Edits to a minibinder against the hydrogenase maturation factor HypA

A lone histidine near the N terminus marks the binding site on the target, the bacterial hydrogenase maturation factor HypA. The site also includes the helix that follows it, the C-terminal strand and nearby loops. All structures and binding outcomes here were computed, and none was measured experimentally.

Target sequence: MHEISLAGSVIDLIEAAAAREGFSRVRQVRCEIGELACVEVDALRTAFAAASKESCAAGAELEIITIAGEGVCPQCRVPVPMPSLYELCPLCGERPLEVRCGTEMRVKDLVVE

Starting binder sequence: RVVDLPSLYVLPIPDENGDIAKVKGIITPAGEILSLEVLDYASEALRRRARREGRARLERIARRARQ

In silico complex, binder last:
Amino acid sequence: MHEISLAGSVIDLIEAAAAREGFSRVRQVRCEIGELACVEVDALRTAFAAASKESCAAGAELEIITIAGEGVCPQCRVPVPMPSLYELCPLCGERPLEVRCGTEMRVKDLVVE
Amino acid sequence: RVVDLPSLYVLPIPDENGDIAKVKGIITPAGEILSLEVLDYASEALRRRARREGRARLERIARRARQ
């Protein structure tokens, strides 16, 4: 279950930031999650709640901002919505789409006290 | 107050069999890659490919952050 590992990594980054920046409590963690990132949001929320319990992020809100998937056909060269990996171009139907964005999960920032 | 921190990235790397490995990377605001780990790979071949492709993707992201 990789969402547990992801939550742990987020907490590690937060704890390192607390040591560096001198804050002791986090109110909110803001994440961007791409539609194509293959991250299960509900599992991530559960893992985050568990991982944060003994950290400065205990009780913090996890705000998730969804980023739409977008691909481009190498033949048509126009951006199109891409709801899943391995999509063919909806315009020509002949070429796999190349992912342009929406494949990434990113921790954006923190709101601290 | 709002605090910036090193960004965690997760990048899916699919193969021709429909298996998807994930590359987990950490990039500082200054554009330095602190770590790279491959997760969820079905085979060693996919792990090596995902590491190679994931590093290239993370390096591109890091270059943009320095600009």
């Amino acid at each position: 279950m990789h969402e547990i590992s992801l939550a742990g990594s987020v907490i590690d980054l937060i704890e390192a930031a607390a040591a560096r920046e001198g804050f002791s409590r986090v109110r909110q963690v803001r994440c961007e999650i791409g539609e194509l990132a293959c991250v299960e949001v509900d599992a991530l929320r559960t893992a985050f709640a568990a991982a944060s319990k003994e950290s400065c992020a205990a009780g913090a809100e996890l705000e998730i901002i969804t980023i739409a998937g977008e691909g481009v056909c190498p033949q048509c060269r126009v951006p199109v919505p891409m709801p899943s990996l391995y999509e063919l171009c909806p315009l020509c139907g002949e070429r796999p789409l190349e992912v342009r964005c929406g494949t990434e999960m990113r921790v954006k920032d923190l709101v601290v006290e | 107050r709002v605090v910036d921190l090193p960004s965690l990235y997760v990048l899916p790397i699919p193969d021709e069999n429909g298996d998807i490995a994930k590359v987990k990377g950490i990039i500082t605001p200054a554009g330095e890659i602190l770590s790279l780990e491959v997760l969820d790979y079905a085979s060693e071949a996919l792990r090596r490919r995902a590491r190679r492709e994931g590093r290239a993707r993370l390096e591109r992201i890091a270059r943009r952050a320095r600009q």

The binder's first two strands paired with the target's C-terminal strand, while its third and fourth reached the target's first helix. Each trial edited the incumbent, the best design so far, and edits were carried forward only where stated.

In trial 1, the P12V/P29L variant was predicted to engage the target more strongly than the starting design, and became the incumbent. In the binder's second strand, Val12 kept proline's contacts with target Ala37, Cys38 and Thr103, lost target Leu85, and added a backbone hydrogen bond to Thr103. Valine has the amide hydrogen that proline lacks, which may have helped. Binder loop residue Leu29 only grazed target Arg20, but neither edit was tested alone.

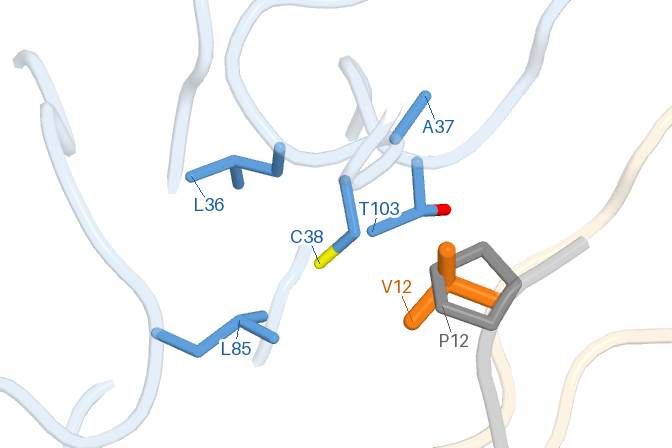
P12V, with the old side chain gray, the new one orange, and target Ala37, Cys38, Leu85 and Thr103 blue. These views use one predicted model apiece and draw its polar contacts as dashes; the text goes by what most predictions agree on, which may be fewer bonds.

When R1Y/L11E was applied in trial 2, predicted binding went down. Binder Tyr1 lost arginine's hydrogen bond to the backbone of target Glu21. Binder Glu11 bonded to target Thr103 but placed a probably unfavorable negative charge beside target Glu104, where leucine had rested.

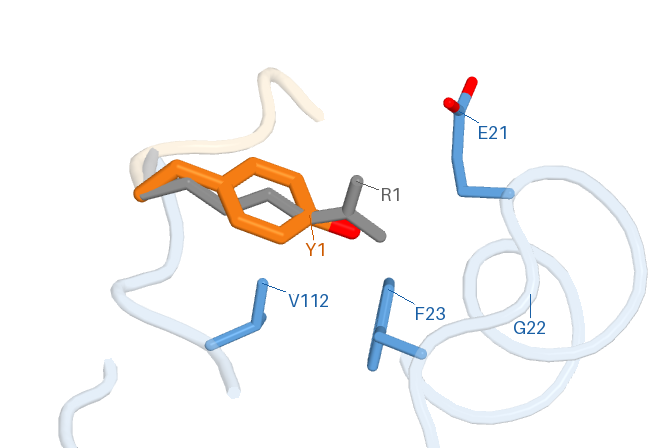
R1Y beside target Glu21, Phe23 and Val112.

Modelled with the target in trial 3, D15I/I61N appeared a far weaker binder. No reliable complex emerged. Binder Asp15 had made a backbone hydrogen bond to target Tyr86, whereas binder Ile61 hardly reached target Glu104, so asparagine may instead have disturbed the packing of the binder's own helix.

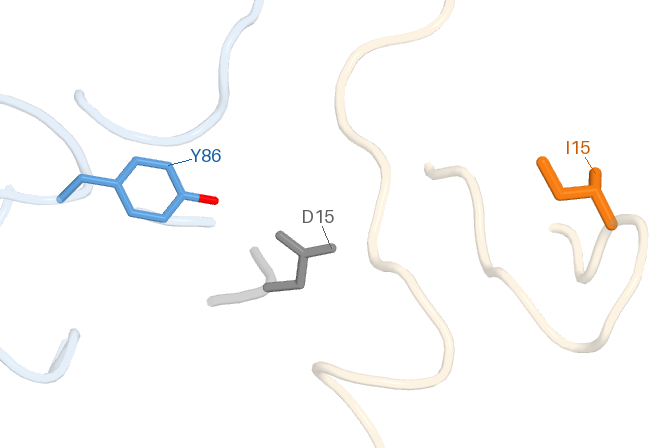
D15I, overlaid on the earlier design's pose, near target Tyr86.

In trial 4, L8V/L29W gave a loss of predicted affinity. Binder Val8 still touched the target helix but lost leucine's packing and backbone bond with target Val107, suggesting that it was too short to bridge helix and strand. Binder Trp29, like leucine, only brushed target Arg20.

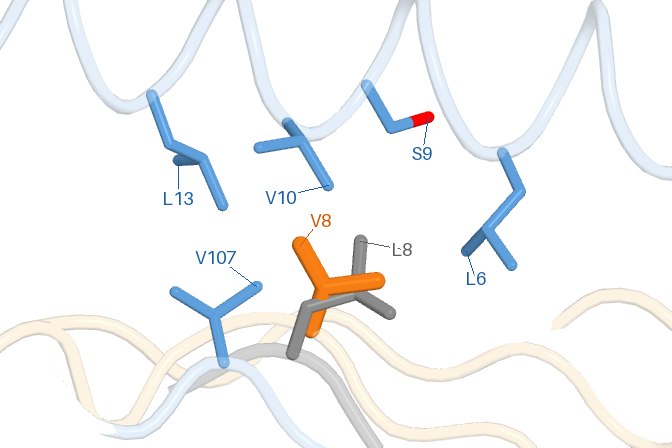
L8V among target Ser9, Val10, Leu13 and Val107.

Following L39V/I61P in trial 5, predicted binding was greatly reduced. The binder could not be placed reliably. Its fourth-strand Leu39 had rested against target His2, and valine shortened that side chain, while proline at binder position 61 may have broken the helix.

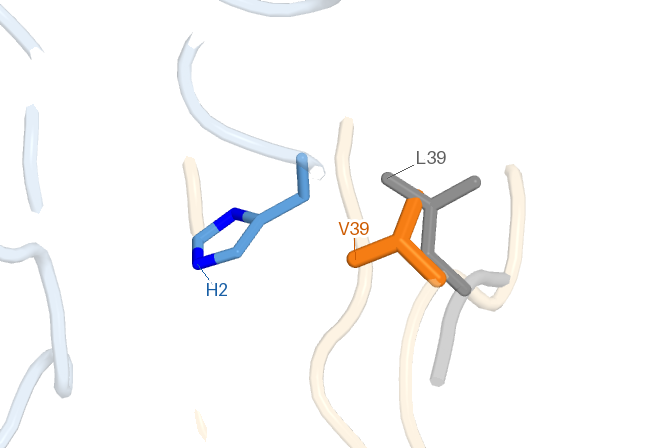
L39V beside target His2.

The D15W/G18I variant of trial 6 was predicted to engage the target far less strongly than the incumbent. Its placement was uncertain. Binder Asp15 and Gly18 had met target Tyr86 where the second strand turns into the third, and bulky hydrophobic residues may have distorted that turn.

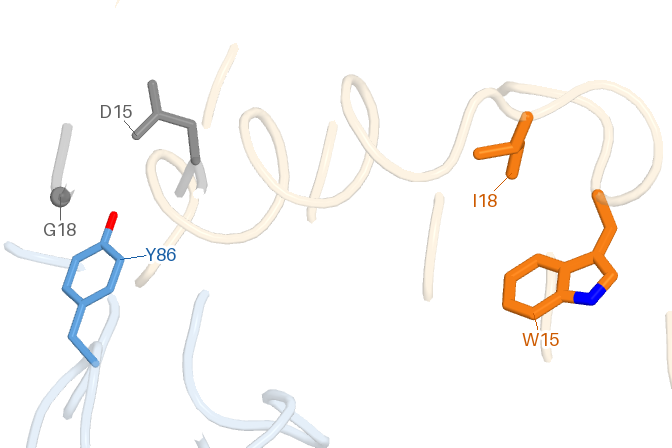
D15W/G18I, overlaid on the earlier design's pose, near target Tyr86.

With I20P/L39V applied in trial 7, predicted binding fell sharply. Binder Ile20 and Leu39 had contacted target Cys38 and His2 respectively, and the variant had no dependable pose. Proline may have disrupted the binder's third strand, and because L39V again came with a proline, its own effect remained unknown.

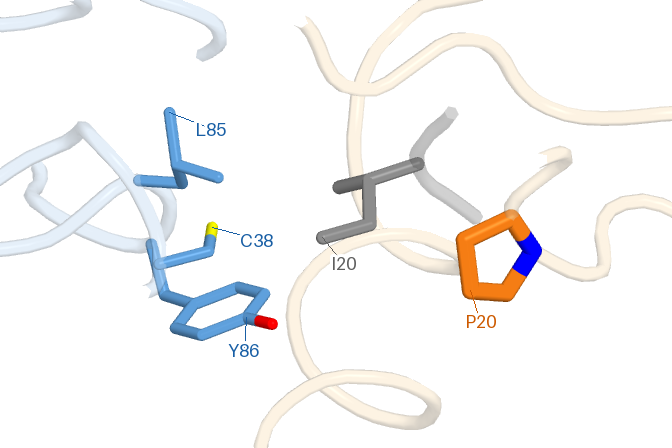
I20P near target Cys38, Leu85 and Tyr86.

In trial 8, the modelled V10E/D19S variant seemed about as strong a binder as the incumbent. Binder Glu10 exchanged valine's packing against target Leu6 and Met105 for a possibly compensating hydrogen bond to target His2, while keeping its strand pairing. Binder Ser19 preserved aspartate's backbone bond to target Tyr86.

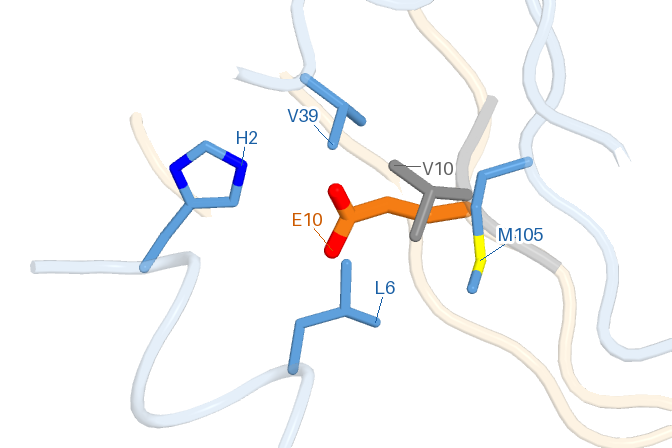
V10E among target His2, Leu6 and Met105.

In trial 9, S7N/D19H left predicted affinity roughly level. Binder Asn7, like serine, only skimmed the target strand at Val107. Binder His19 retained the bond to target Tyr86, which ran through the backbone and presumably depended little on the side chain.

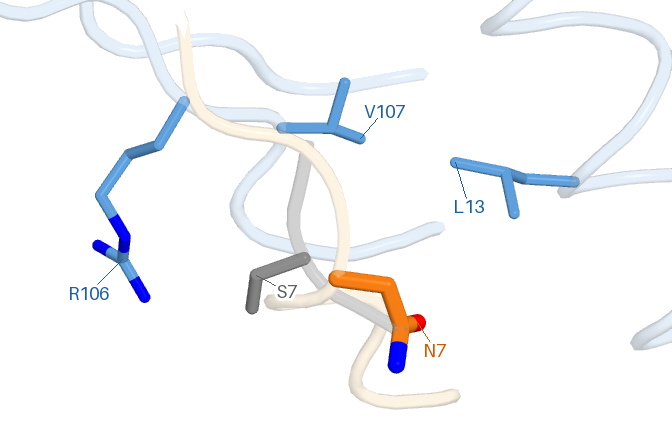
S7N near target Arg106 and Val107.

After L8T/L11A in trial 10, computed binding was much reduced. No trustworthy pose was found. Binder Leu8 had lain against target Ser9, Leu13 and Val107, and binder Leu11 against target Glu104, so the smaller replacements probably removed useful nonpolar surface from the second strand.

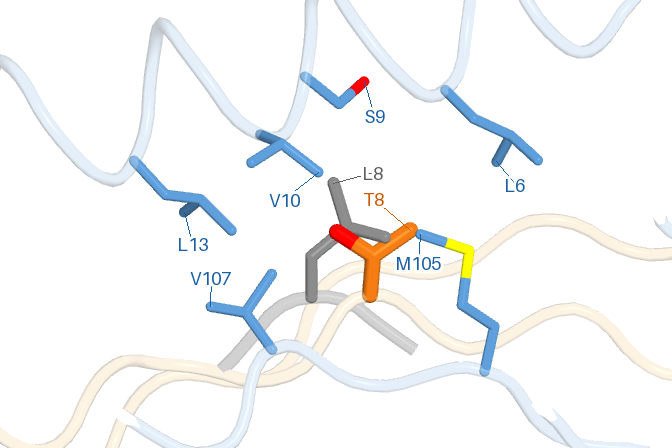
L8T among target Ser9, Leu13 and Val107.

The P6G/L11A variant of trial 11 was predicted to engage the target less strongly than the incumbent. Its position was unresolved. Binder Pro6 had touched target Leu13, and glycine may have loosened that loop, while the binder's Ala11 again offered less surface to target Glu104.

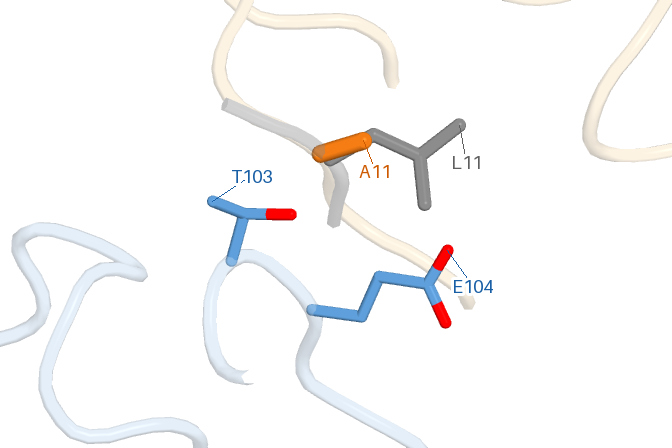
L11A beside target Thr103 and Glu104.

When V3H/D40T was applied in trial 12, expected binding declined. In the binder's first strand, Val3 had contacted target Phe23 and Val112 and paired with target Leu110. Histidine, perhaps too large and polar for that patch, only grazed target Lys108 and Asp109. Binder Thr40 also lost aspartate's hold on target His2.

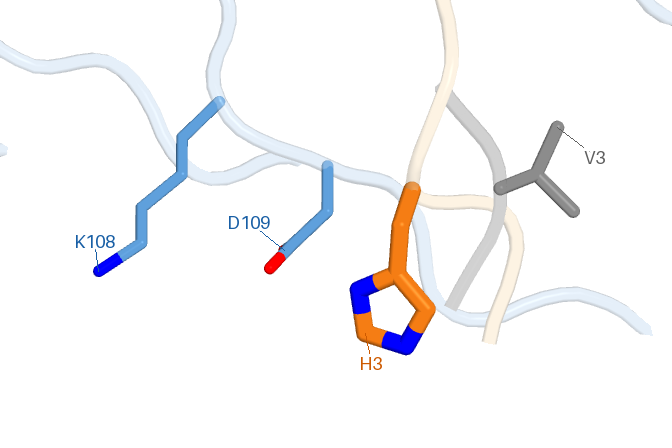
V3H near target Lys108 and Asp109, with the old binder overlaid on the new pose.

As modelled in trial 13, L5F/L8N appeared a much weaker binder. The complex was poorly defined. Binder loop residue Leu5 had nestled against target Leu13, Asp109 and Leu110, where phenylalanine may have been too bulky. Polar asparagine was probably also a poor substitute for binder Leu8 between the target's helix and strand.

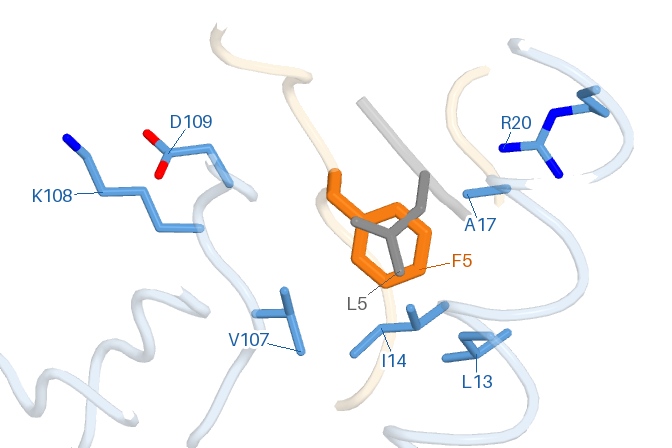
L5F among target Leu13, Ile14, Val107 and Asp109.

In trial 14, V12L/R57Q brought a drop in predicted affinity. Binder Leu12 still touched target Ala37 and Cys38 but lost valine's backbone bond to target Thr103. In the binder's helix, Gln57 gave up arginine's hydrogen bond to that threonine and its salt bridge with target Glu104. Bonds to target Tyr86 also disappeared, suggesting that this end of the interface had loosened.

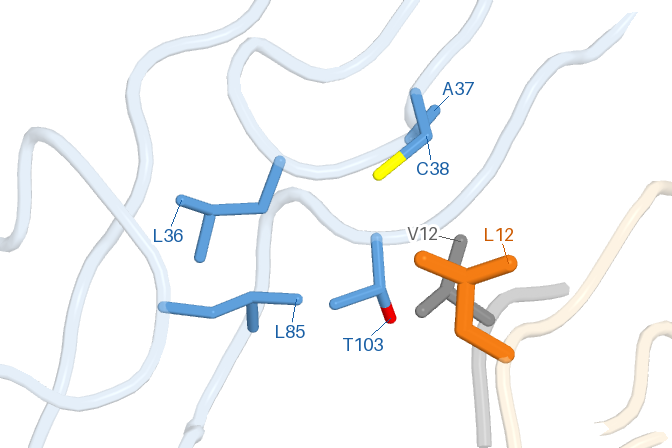
V12L among target Ala37, Cys38 and Thr103.

Following G18I/K24D in trial 15, predicted binding was sharply reduced. No credible pose remained. In the binder's third strand, Lys24 had lain along target Leu6 and bonded to target Ser9, a reach that aspartate probably could not match. Replacing binder Gly18 may also have strained the turn.

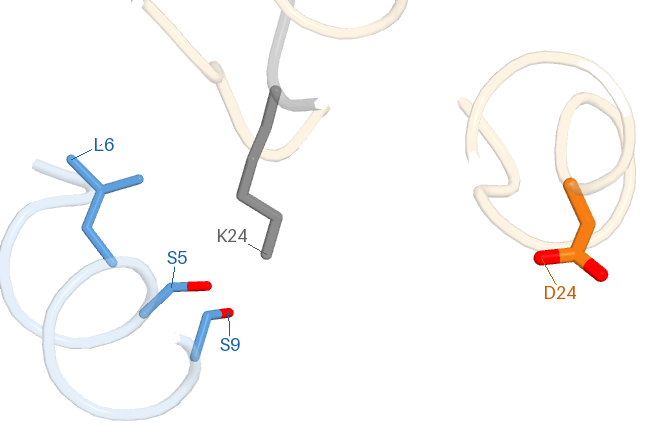
K24D, overlaid on the earlier design's pose, near target Ser5, Leu6 and Ser9.

The V12P/D40E variant of trial 16 was predicted to engage the target about as strongly as the incumbent. Binder Pro12 lost the backbone bond to target Thr103 but regained target Leu85, and binder Glu40 bonded to target His2 as aspartate had. This cautioned against crediting valine alone for trial 1.

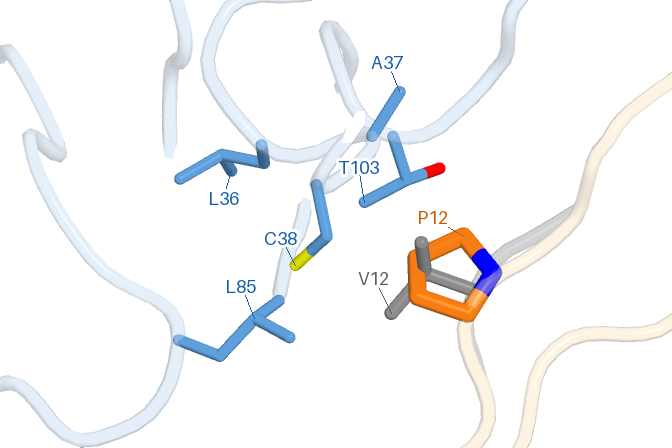
V12P among target Ala37, Leu85 and Thr103.

With P6D/L39I applied in trial 17, predicted binding rose greatly, and the variant became the incumbent. Binder Asp6 touched target Leu13 more lightly than proline had, while binder Ile39 kept leucine's contact with target His2. Binder Leu5 gained contact with target Ile14, perhaps because its loop resettled, but other interactions lapsed, including the salt bridge to target Glu104. The contacts did not explain so large a gain.

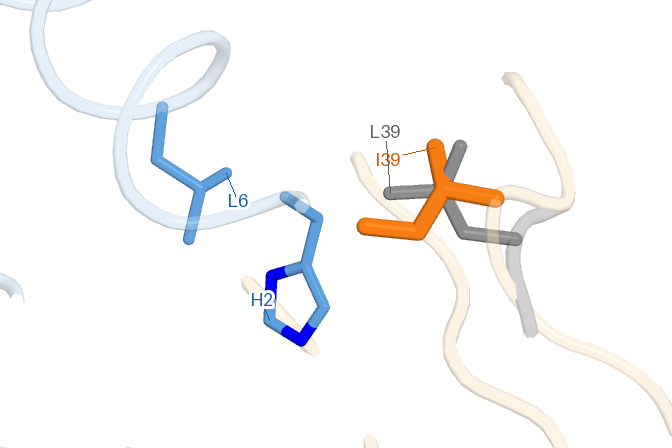
L39I beside target His2 and Leu6.

Modelled in complex in trial 18, Y9F/R57E seemed a weaker binder. In the binder's second strand, Phe9 still lay against target Arg106 but lacked tyrosine's hydrogen bond to it. Binder Glu57 lost arginine's bonds to target Thr103 and was probably repelled by target Glu104.

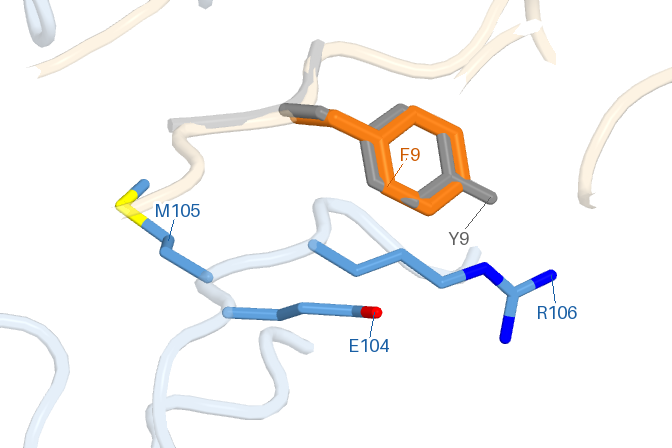
Y9F beside target Glu104, Met105 and Arg106.

In trial 19, R1S/K22P produced a large loss of predicted affinity. Binder Ser1 kept the backbone pairing with target Val112 but not arginine's packing. Binder Lys22 had rested on target Cys38 and bonded to its backbone, whereas proline made no lasting contact and may have distorted the third strand.

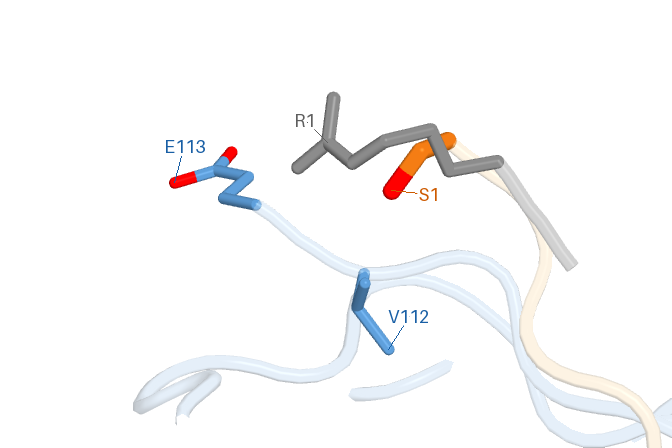
R1S beside target Val112 and Glu113.

The best design came from trial 17 and carried P6D/P12V/P29L/L39I. It was predicted to bind far better than the start, with a confidently modelled interface.

Final binder sequence: RVVDLDSLYVLVIPDENGDIAKVKGIITLAGEILSLEVIDYASEALRRRARREGRARLERIARRARQ

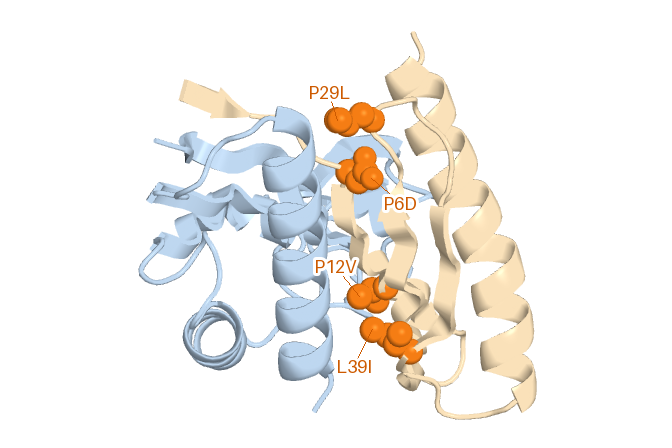
The final complex, with the target pale blue, the binder pale orange and the side chains changed by P6D/P12V/P29L/L39I as orange spheres.

Overall, the predictions favored a binder that paired with the target's C-terminal segment through the backbone at binder positions 1, 3, 8, 10 and 12. Side-chain preferences were inferences, because all edits came in pairs. The favored binder had a compact hydrophobic residue at position 3 against target Phe23, leucines at 5 and 8 between the target's helix and strand, and leucine at 11. Its Tyr9, Lys22, Lys24 and Arg57 supplied long hydrogen-bonding side chains for target Arg106, Cys38, Ser9 and Thr103 respectively. Binder Asp6 and Ile39 were favored together, valine or proline suited position 12, and positions 7, 10 and 19 tolerated the polar replacements tried.

The predictions argued against acidic residues at binder positions 11 and 57 near target Glu104, smaller or polar residues at 8, bulky hydrophobic residues at 15 and 18, and new prolines in the binder's third strand or helix.